A tryptophan sits right beside a pair of cysteines, offering a binder a broad aromatic ring to cover. It is the landmark of our target, a thioredoxin domain-containing protein from Saprospira, of which this sequence may be a single domain.

Here is the target: MKYLFVCLALLFASSSWAQELKRFEEAKAKEQPILLVFSGSDWCAPCKRLHKEVLSQEAFLQLANKEFTYLYLDFPVRRKNKKLQGKEVRAENEALAEKYNPFAQFPTVVLLSAQGDVLGEIKYHHEGPDFFIEELKKLLP

And here is our starting design, a 94-residue minibinder: SEEEADEAALQFLLQQLAIAARTFEEVKERLYGIFRDQIREAAEAGDDDDEPPDEEEQERMAEEVQAFGDRLVPPELVKIVRYNLAIFLYNLLN

Every structure and outcome we discuss is computed, with the modelled interface as the basis for judgment, and none is measured.

At the start, two binder helices surround the target's Trp43, and the acidic loop between them faces the target's Lys48, Arg78 and Lys80. Each mutant carries a replacement in the binder and is compared with the reference, meaning the best design so far.

## Position 51, in the loop

We begin with mutant Glu51Trp; predicted target binding is greatly diminished. In the reference, Glu51 makes a backbone hydrogen bond to the target's Arg78. With tryptophan there, the complex cannot be modelled with confidence, so we have no new contacts to read. The large indole may disturb the loop, but that is a guess. We keep the starting design.

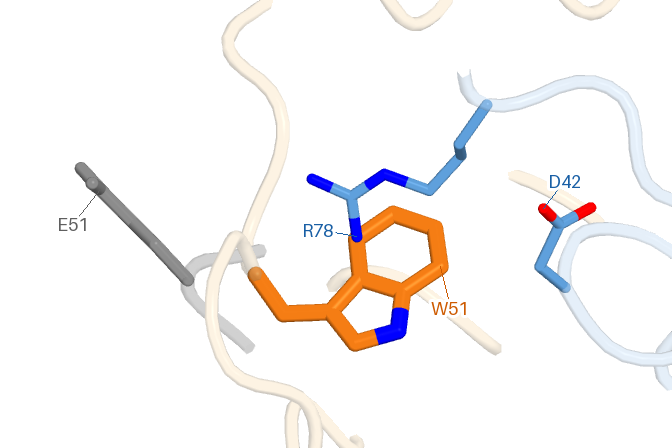
Glu51Trp laid onto the earlier pose near target Asp42 and Arg78, with the old side chain gray, the new one orange and target residues blue. Dashes in these pictures mark polar contacts in a single prediction; the text follows the consensus of the predictions, so the two can differ.

## Position 47, in the loop

On the matter of Asp47Leu, predicted binding improves greatly. The aspartate only grazes the target's Lys48. Leucine rests against the target's Ala45 and Arg49 and makes a backbone hydrogen bond to Lys48, plausibly because a nonpolar side chain suits alanine and the hydrocarbon stem of arginine.

But notice that the whole pose shifts. The binder's Asp6 now reaches the target's Met1 and Lys2, while binder Ile39 loses a backbone hydrogen bond with target Trp43 and binder Pro53 leaves target Arg78. The gain may owe as much to this rearrangement as to the leucine's own contacts. This mutant becomes the reference.

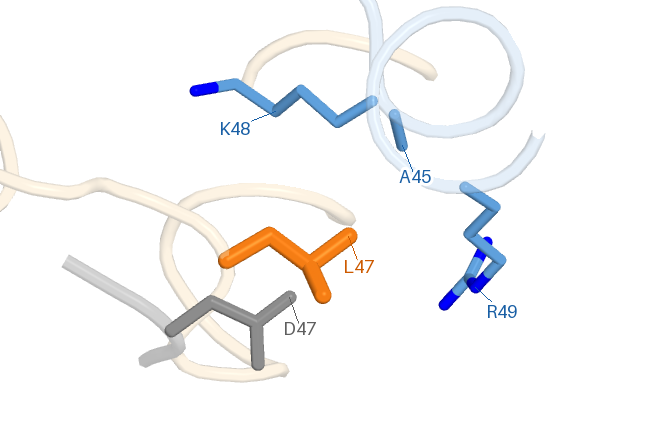
Asp47Leu near target Ala45, Lys48 and Arg49, with the old binder laid onto the new pose.

## Position 60, in the second helix

The Arg60Trp variant should bind the target far less tightly than the reference. Arg60 donates a hydrogen bond to the backbone of the target's Val77, and the mutant yields no reliable pose. Presumably a long, flexible donor can reach that backbone where a rigid ring cannot. Arginine stays.

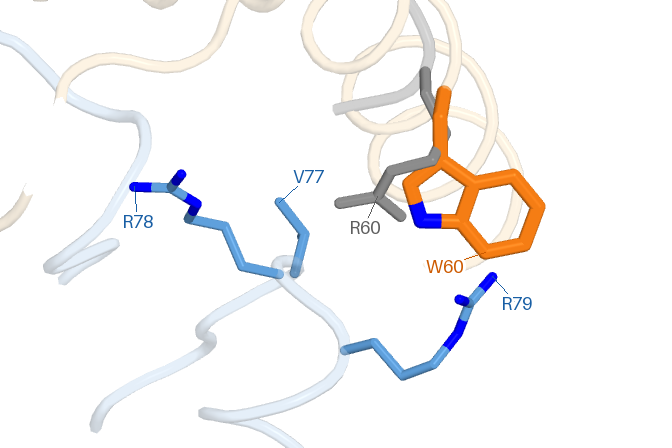
Arg60Trp beside target Val77, Arg78 and Arg79.

## Position 82, in the second helix

For predicted binding to the target, Arg82Lys is very harmful. Arginine hydrogen-bonds to the backbone of the target's Leu10 and Ala13. Lysine keeps only the Ala13 bond and leans on Leu11. Elsewhere, binder Asp6 loses a hydrogen bond to target Tyr3, binder Asp48 its salt bridge with target Arg78, and binder Leu72 its contact with target Pro102, although binder Pro53 returns to Arg78. With changes so scattered, we cannot pin the drop on one bond. The reference stands.

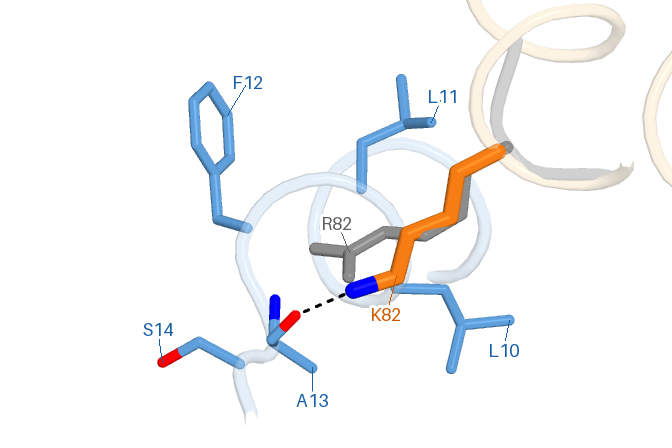
Arg82Lys beside the target stretch from Leu10 to Ser14.

## Position 61, in the second helix

Next is mutant Met61Ala; predicted target binding is sharply diminished. Methionine lies against both Trp43 and Val77 of the target, and with alanine no trustworthy complex emerges. A methyl group probably cannot fill the space between those nonpolar side chains. We keep methionine.

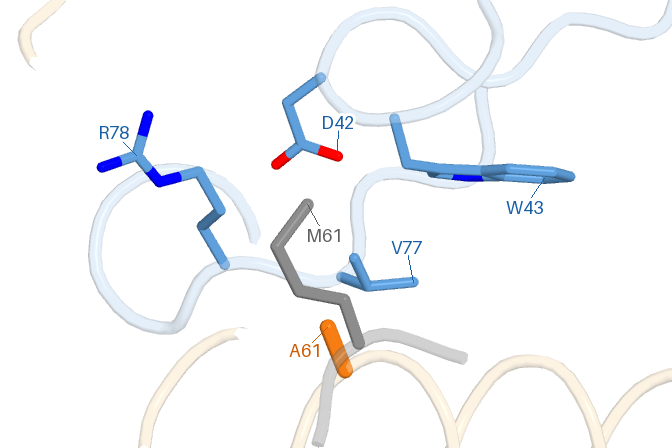
Met61Ala near target Asp42, Trp43, Val77 and Arg78.

## Position 72, in the second helix

On the matter of Leu72Lys, predicted binding suffers badly. Leucine nestles among the target's Ala97, Glu98, Pro102 and Ala104. You might imagine lysine pairing with that glutamate, but the mutant has no dependable pose. The likely difficulty is putting a charge into a largely nonpolar patch. Leucine remains.

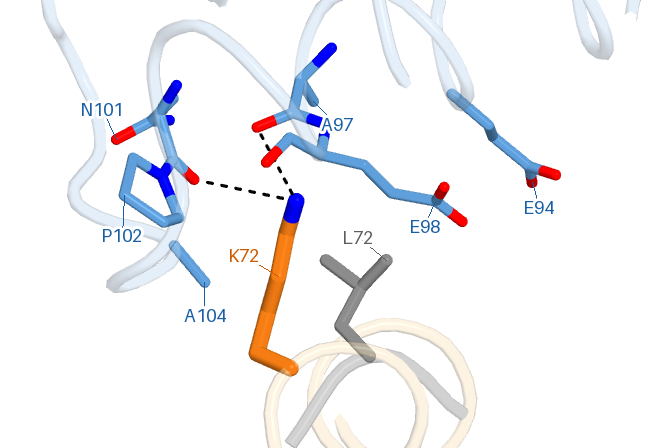
Leu72Lys near target Ala97, Glu98, Pro102 and Ala104.

## Position 10, in the first helix

The Leu10Tyr variant should bind the target about as well as the reference. Both side chains rest on the target's Tyr3, and the ring finds no additional partner. Either seems to offer enough surface for this contact, and we stay with leucine.

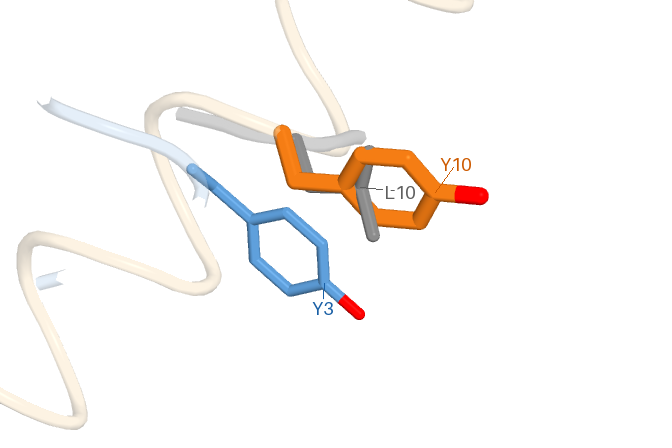
Leu10Tyr beside target Tyr3.

## Position 69, in the second helix

For predicted binding to the target, Gly69Ala is beneficial. Glycine and alanine alike only brush the target's Ala104, so the contacts do not explain the gain. Alanine favors helices more than glycine does, and may steady the turn between the binder's Phe68 and Leu72. Our reference now carries Asp47Leu+Gly69Ala.

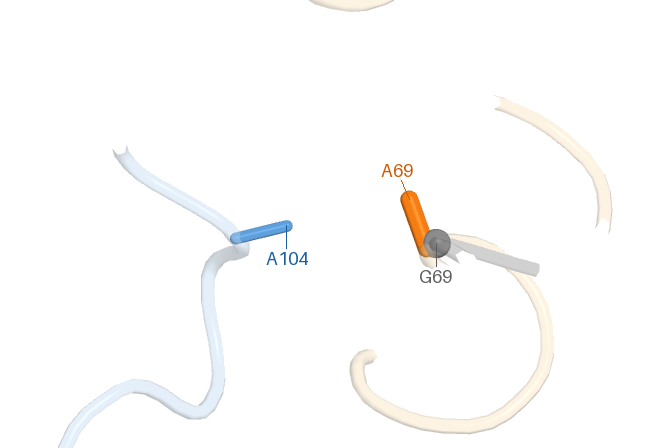
Gly69Ala beside target Ala104.

## Position 69 again

Now mutant Ala69Glu; predicted target binding is greatly diminished. Alanine's light touch on the target's Ala104 gives way to a complex too uncertain to interpret. Glutamate is also comfortable in helices, so I would suspect its size or charge this close to the target. Alanine stays.

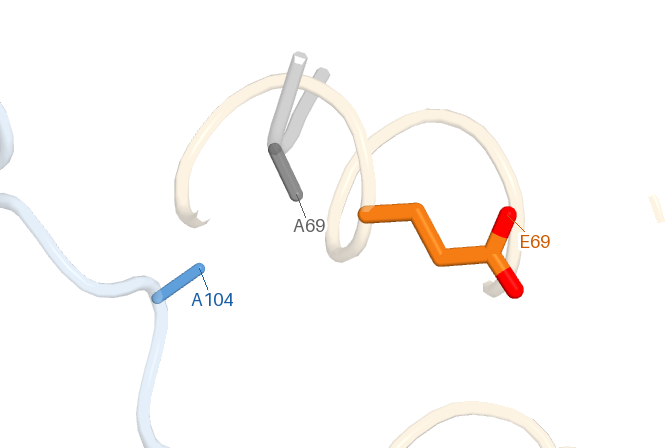
Ala69Glu laid onto the earlier pose, beside target Ala104.

## Back to position 47

On the matter of Leu47Asp, predicted binding is essentially unaffected. Restoring aspartate gives up the packing on the target's Ala45, Lys48 and Arg49 and the backbone hydrogen bond, leaving a faint contact with Lys48. The binder's Asp48 also loses its salt bridge with target Arg78.

So a replacement that mattered greatly before can be undone at little cost once Ala69 is present. Perhaps either one is enough to favor a good pose, though the contacts do not settle this. With nothing gained, the reference keeps Leu47.

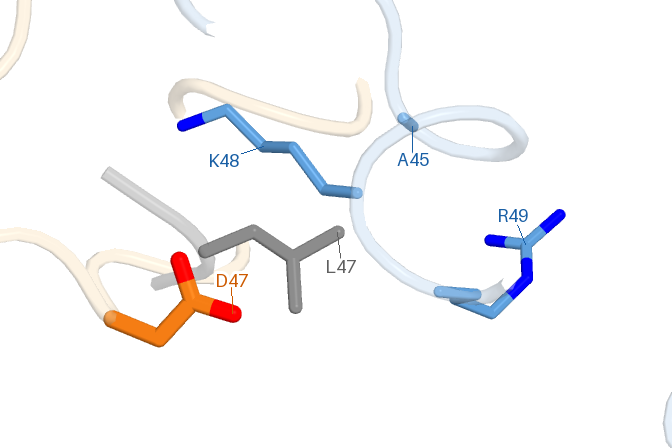
Leu47Asp near target Ala45, Lys48 and Arg49.

## Back to position 72

The Leu72Val variant should bind the target roughly as tightly as the reference. Valine keeps the target's Glu98 and Pro102 but no longer reaches Ala97 or Ala104. Meanwhile binder Phe68 picks up Ala97, and binder Gln38 gains a backbone hydrogen bond with target Ala45, which may compensate. Taken with the lysine mutant, this suggests that nonpolar character matters more here than exact size. We keep leucine.

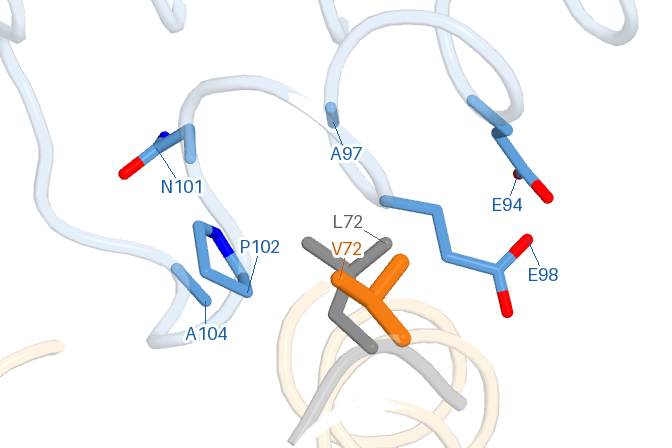
Leu72Val near target Ala97, Glu98, Pro102 and Ala104.

## Position 38, in the first helix

For predicted binding to the target, Gln38Met is inconsequential. Glutamine lies across the target's Trp43, Cys44 and Pro46 and hydrogen-bonds to the backbone of Phe106. Methionine keeps the packing without that bond, while binder Arg82 gains contact with target Leu11. Covering the surface appears to be the main job here. Glutamine stays.

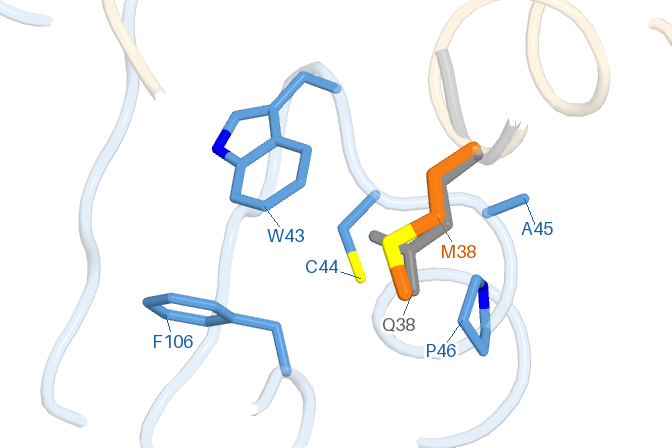
Gln38Met near target Trp43, Cys44, Pro46 and Phe106.

## Position 27, in the first helix

We come to mutant Val27Leu; predicted target binding is preserved. Valine hardly reaches the target's Phe103, whereas the longer leucine settles against it. The binder's Val73, Glu76 and Leu77 already touch that ring, which may be why more packing adds so little. The reference is unchanged.

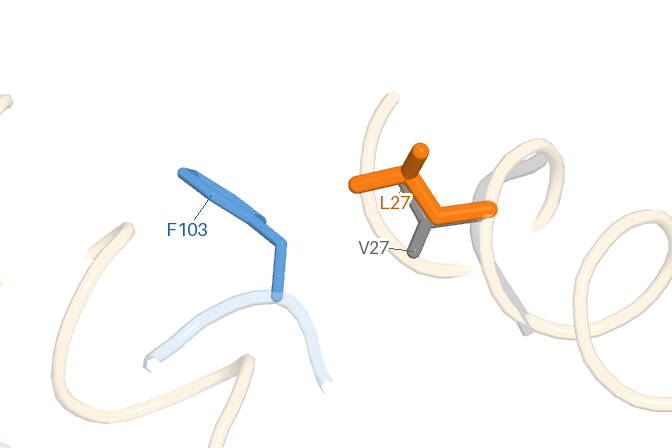
Val27Leu beside target Phe103.

## Back to position 82

On the matter of Arg82Lys, this time with Ala69 present, predicted binding is about the same. Lysine again keeps the backbone hydrogen bond to the target's Ala13 and loses the one to Leu10. But the earlier distant losses do not recur, and binder Gln38 gains a backbone hydrogen bond with target Ala45. The Leu10 bond therefore looks dispensable, and the earlier drop seems to depend on the surrounding design. We retain arginine.

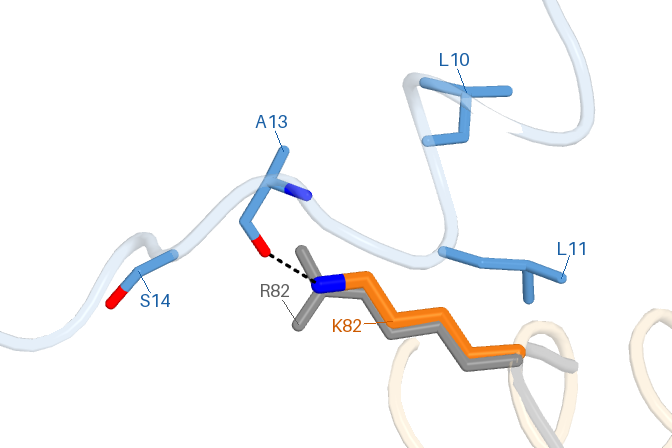
Arg82Lys near target Leu10, Leu11, Ala13 and Ser14.

## Back to position 51

The Glu51Tyr variant should bind the target about as well as the reference. The backbone hydrogen bond to the target's Arg78 disappears, and tyrosine scarcely meets that residue. So neither losing this bond nor adding a ring is necessarily costly. The tryptophan result could reflect its greater bulk or the earlier design it was placed in; we cannot separate the two. Glutamate remains.

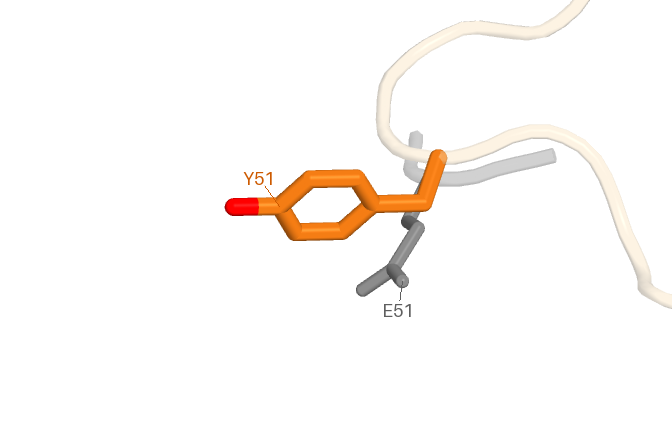
Glu51Tyr, with no target residue close enough to be drawn.

## Position 82 revisited

For predicted binding to the target, Arg82Gln makes no appreciable difference. Glutamine's amide reproduces arginine's hydrogen bonds to the backbone of the target's Leu10 and Ala13, although binder Asp6 loses its bond to target Lys2. A neutral donor apparently serves as well as a charged one. The reference keeps arginine.

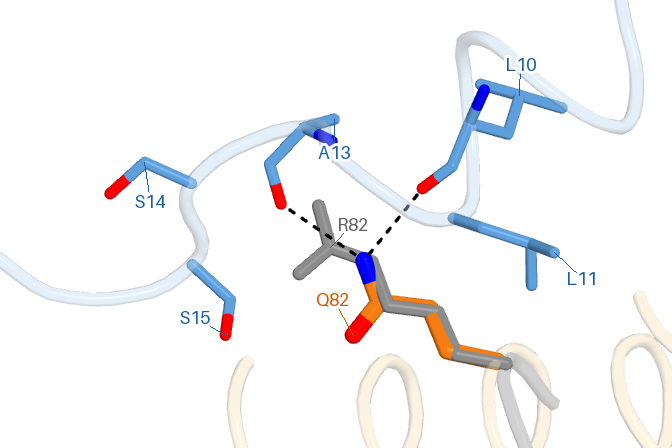
Arg82Gln near target Leu10, Leu11 and Ala13 through Ser15.

## Position 64, in the second helix

Consider mutant Glu64Leu; predicted target binding is diminished. Glutamate lies against the target's Val77 and Lys82 and forms a salt bridge with that lysine. Leucine keeps only Val77. Binder Asp50 gains a salt bridge with target Arg78, but binder Asp6 loses hydrogen bonds to target Lys2 and Tyr3, and binder Gln38 slips off target Trp43. The missing charge pair is a plausible cause, though those other losses may contribute. Glutamate stays.

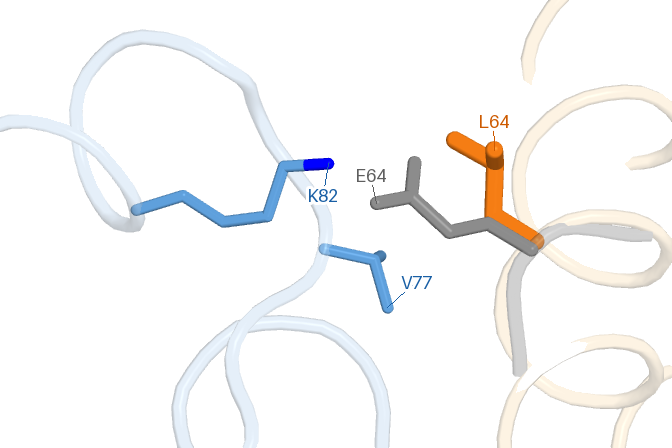
Glu64Leu beside target Val77 and Lys82.

## What this target wants

Our best design is Asp47Leu+Gly69Ala, with a confidently modelled interface and predicted binding far better than at the start.

Here is its sequence: SEEEADEAALQFLLQQLAIAARTFEEVKERLYGIFRDQIREAAEAGLDDDEPPDEEEQERMAEEVQAFADRLVPPELVKIVRYNLAIFLYNLLN

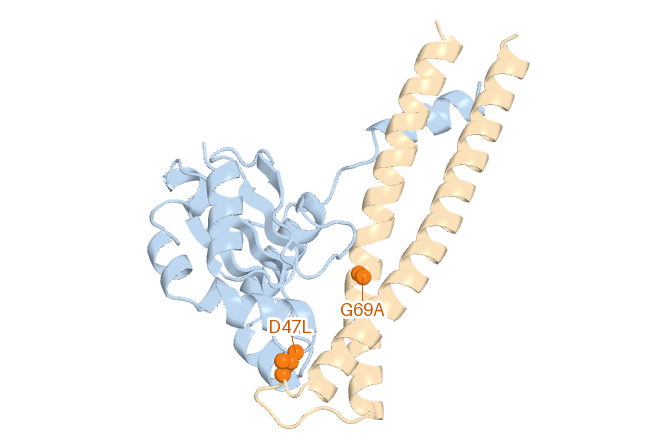
The final complex, with the target pale blue, the binder pale orange and the side chains that differ from the start as orange spheres.

The predictions favor a well-covered Trp43 on the target. The binder's Phe35, Gln38, Ile39, Met61 and Val65 supply that cover, and position 61 appears to need a substantial nonpolar side chain. Binder Phe68 extends the packing to target Phe75 and Phe106. Next to it, the models prefer a small, helix-friendly alanine at 69 and a nonpolar leucine or valine at 72.

Around this core, they favor arginine at binder position 60, reaching the backbone of target Val77, and an acid at 64, paired with target Lys82. Leucine at binder position 47 helps in the starting design but is optional once Ala69 is present. The binder also holds the target's N-terminal helix, with Asp6 and a hydrogen-bond donor at 82 meeting the backbone in that region. In the final design, binder positions 10, 27, 38, 51 and 82 each tolerate the alternatives tried there, without gain.

What the predictions discourage is shrinking Met61, putting glutamate at 69 or lysine at 72, exchanging the acid at 64 for leucine, and placing tryptophan at 60 or, at least in the starting design, at 51. And since the same replacement can fare differently in two nearly identical binders, judge each one in the design that will carry it.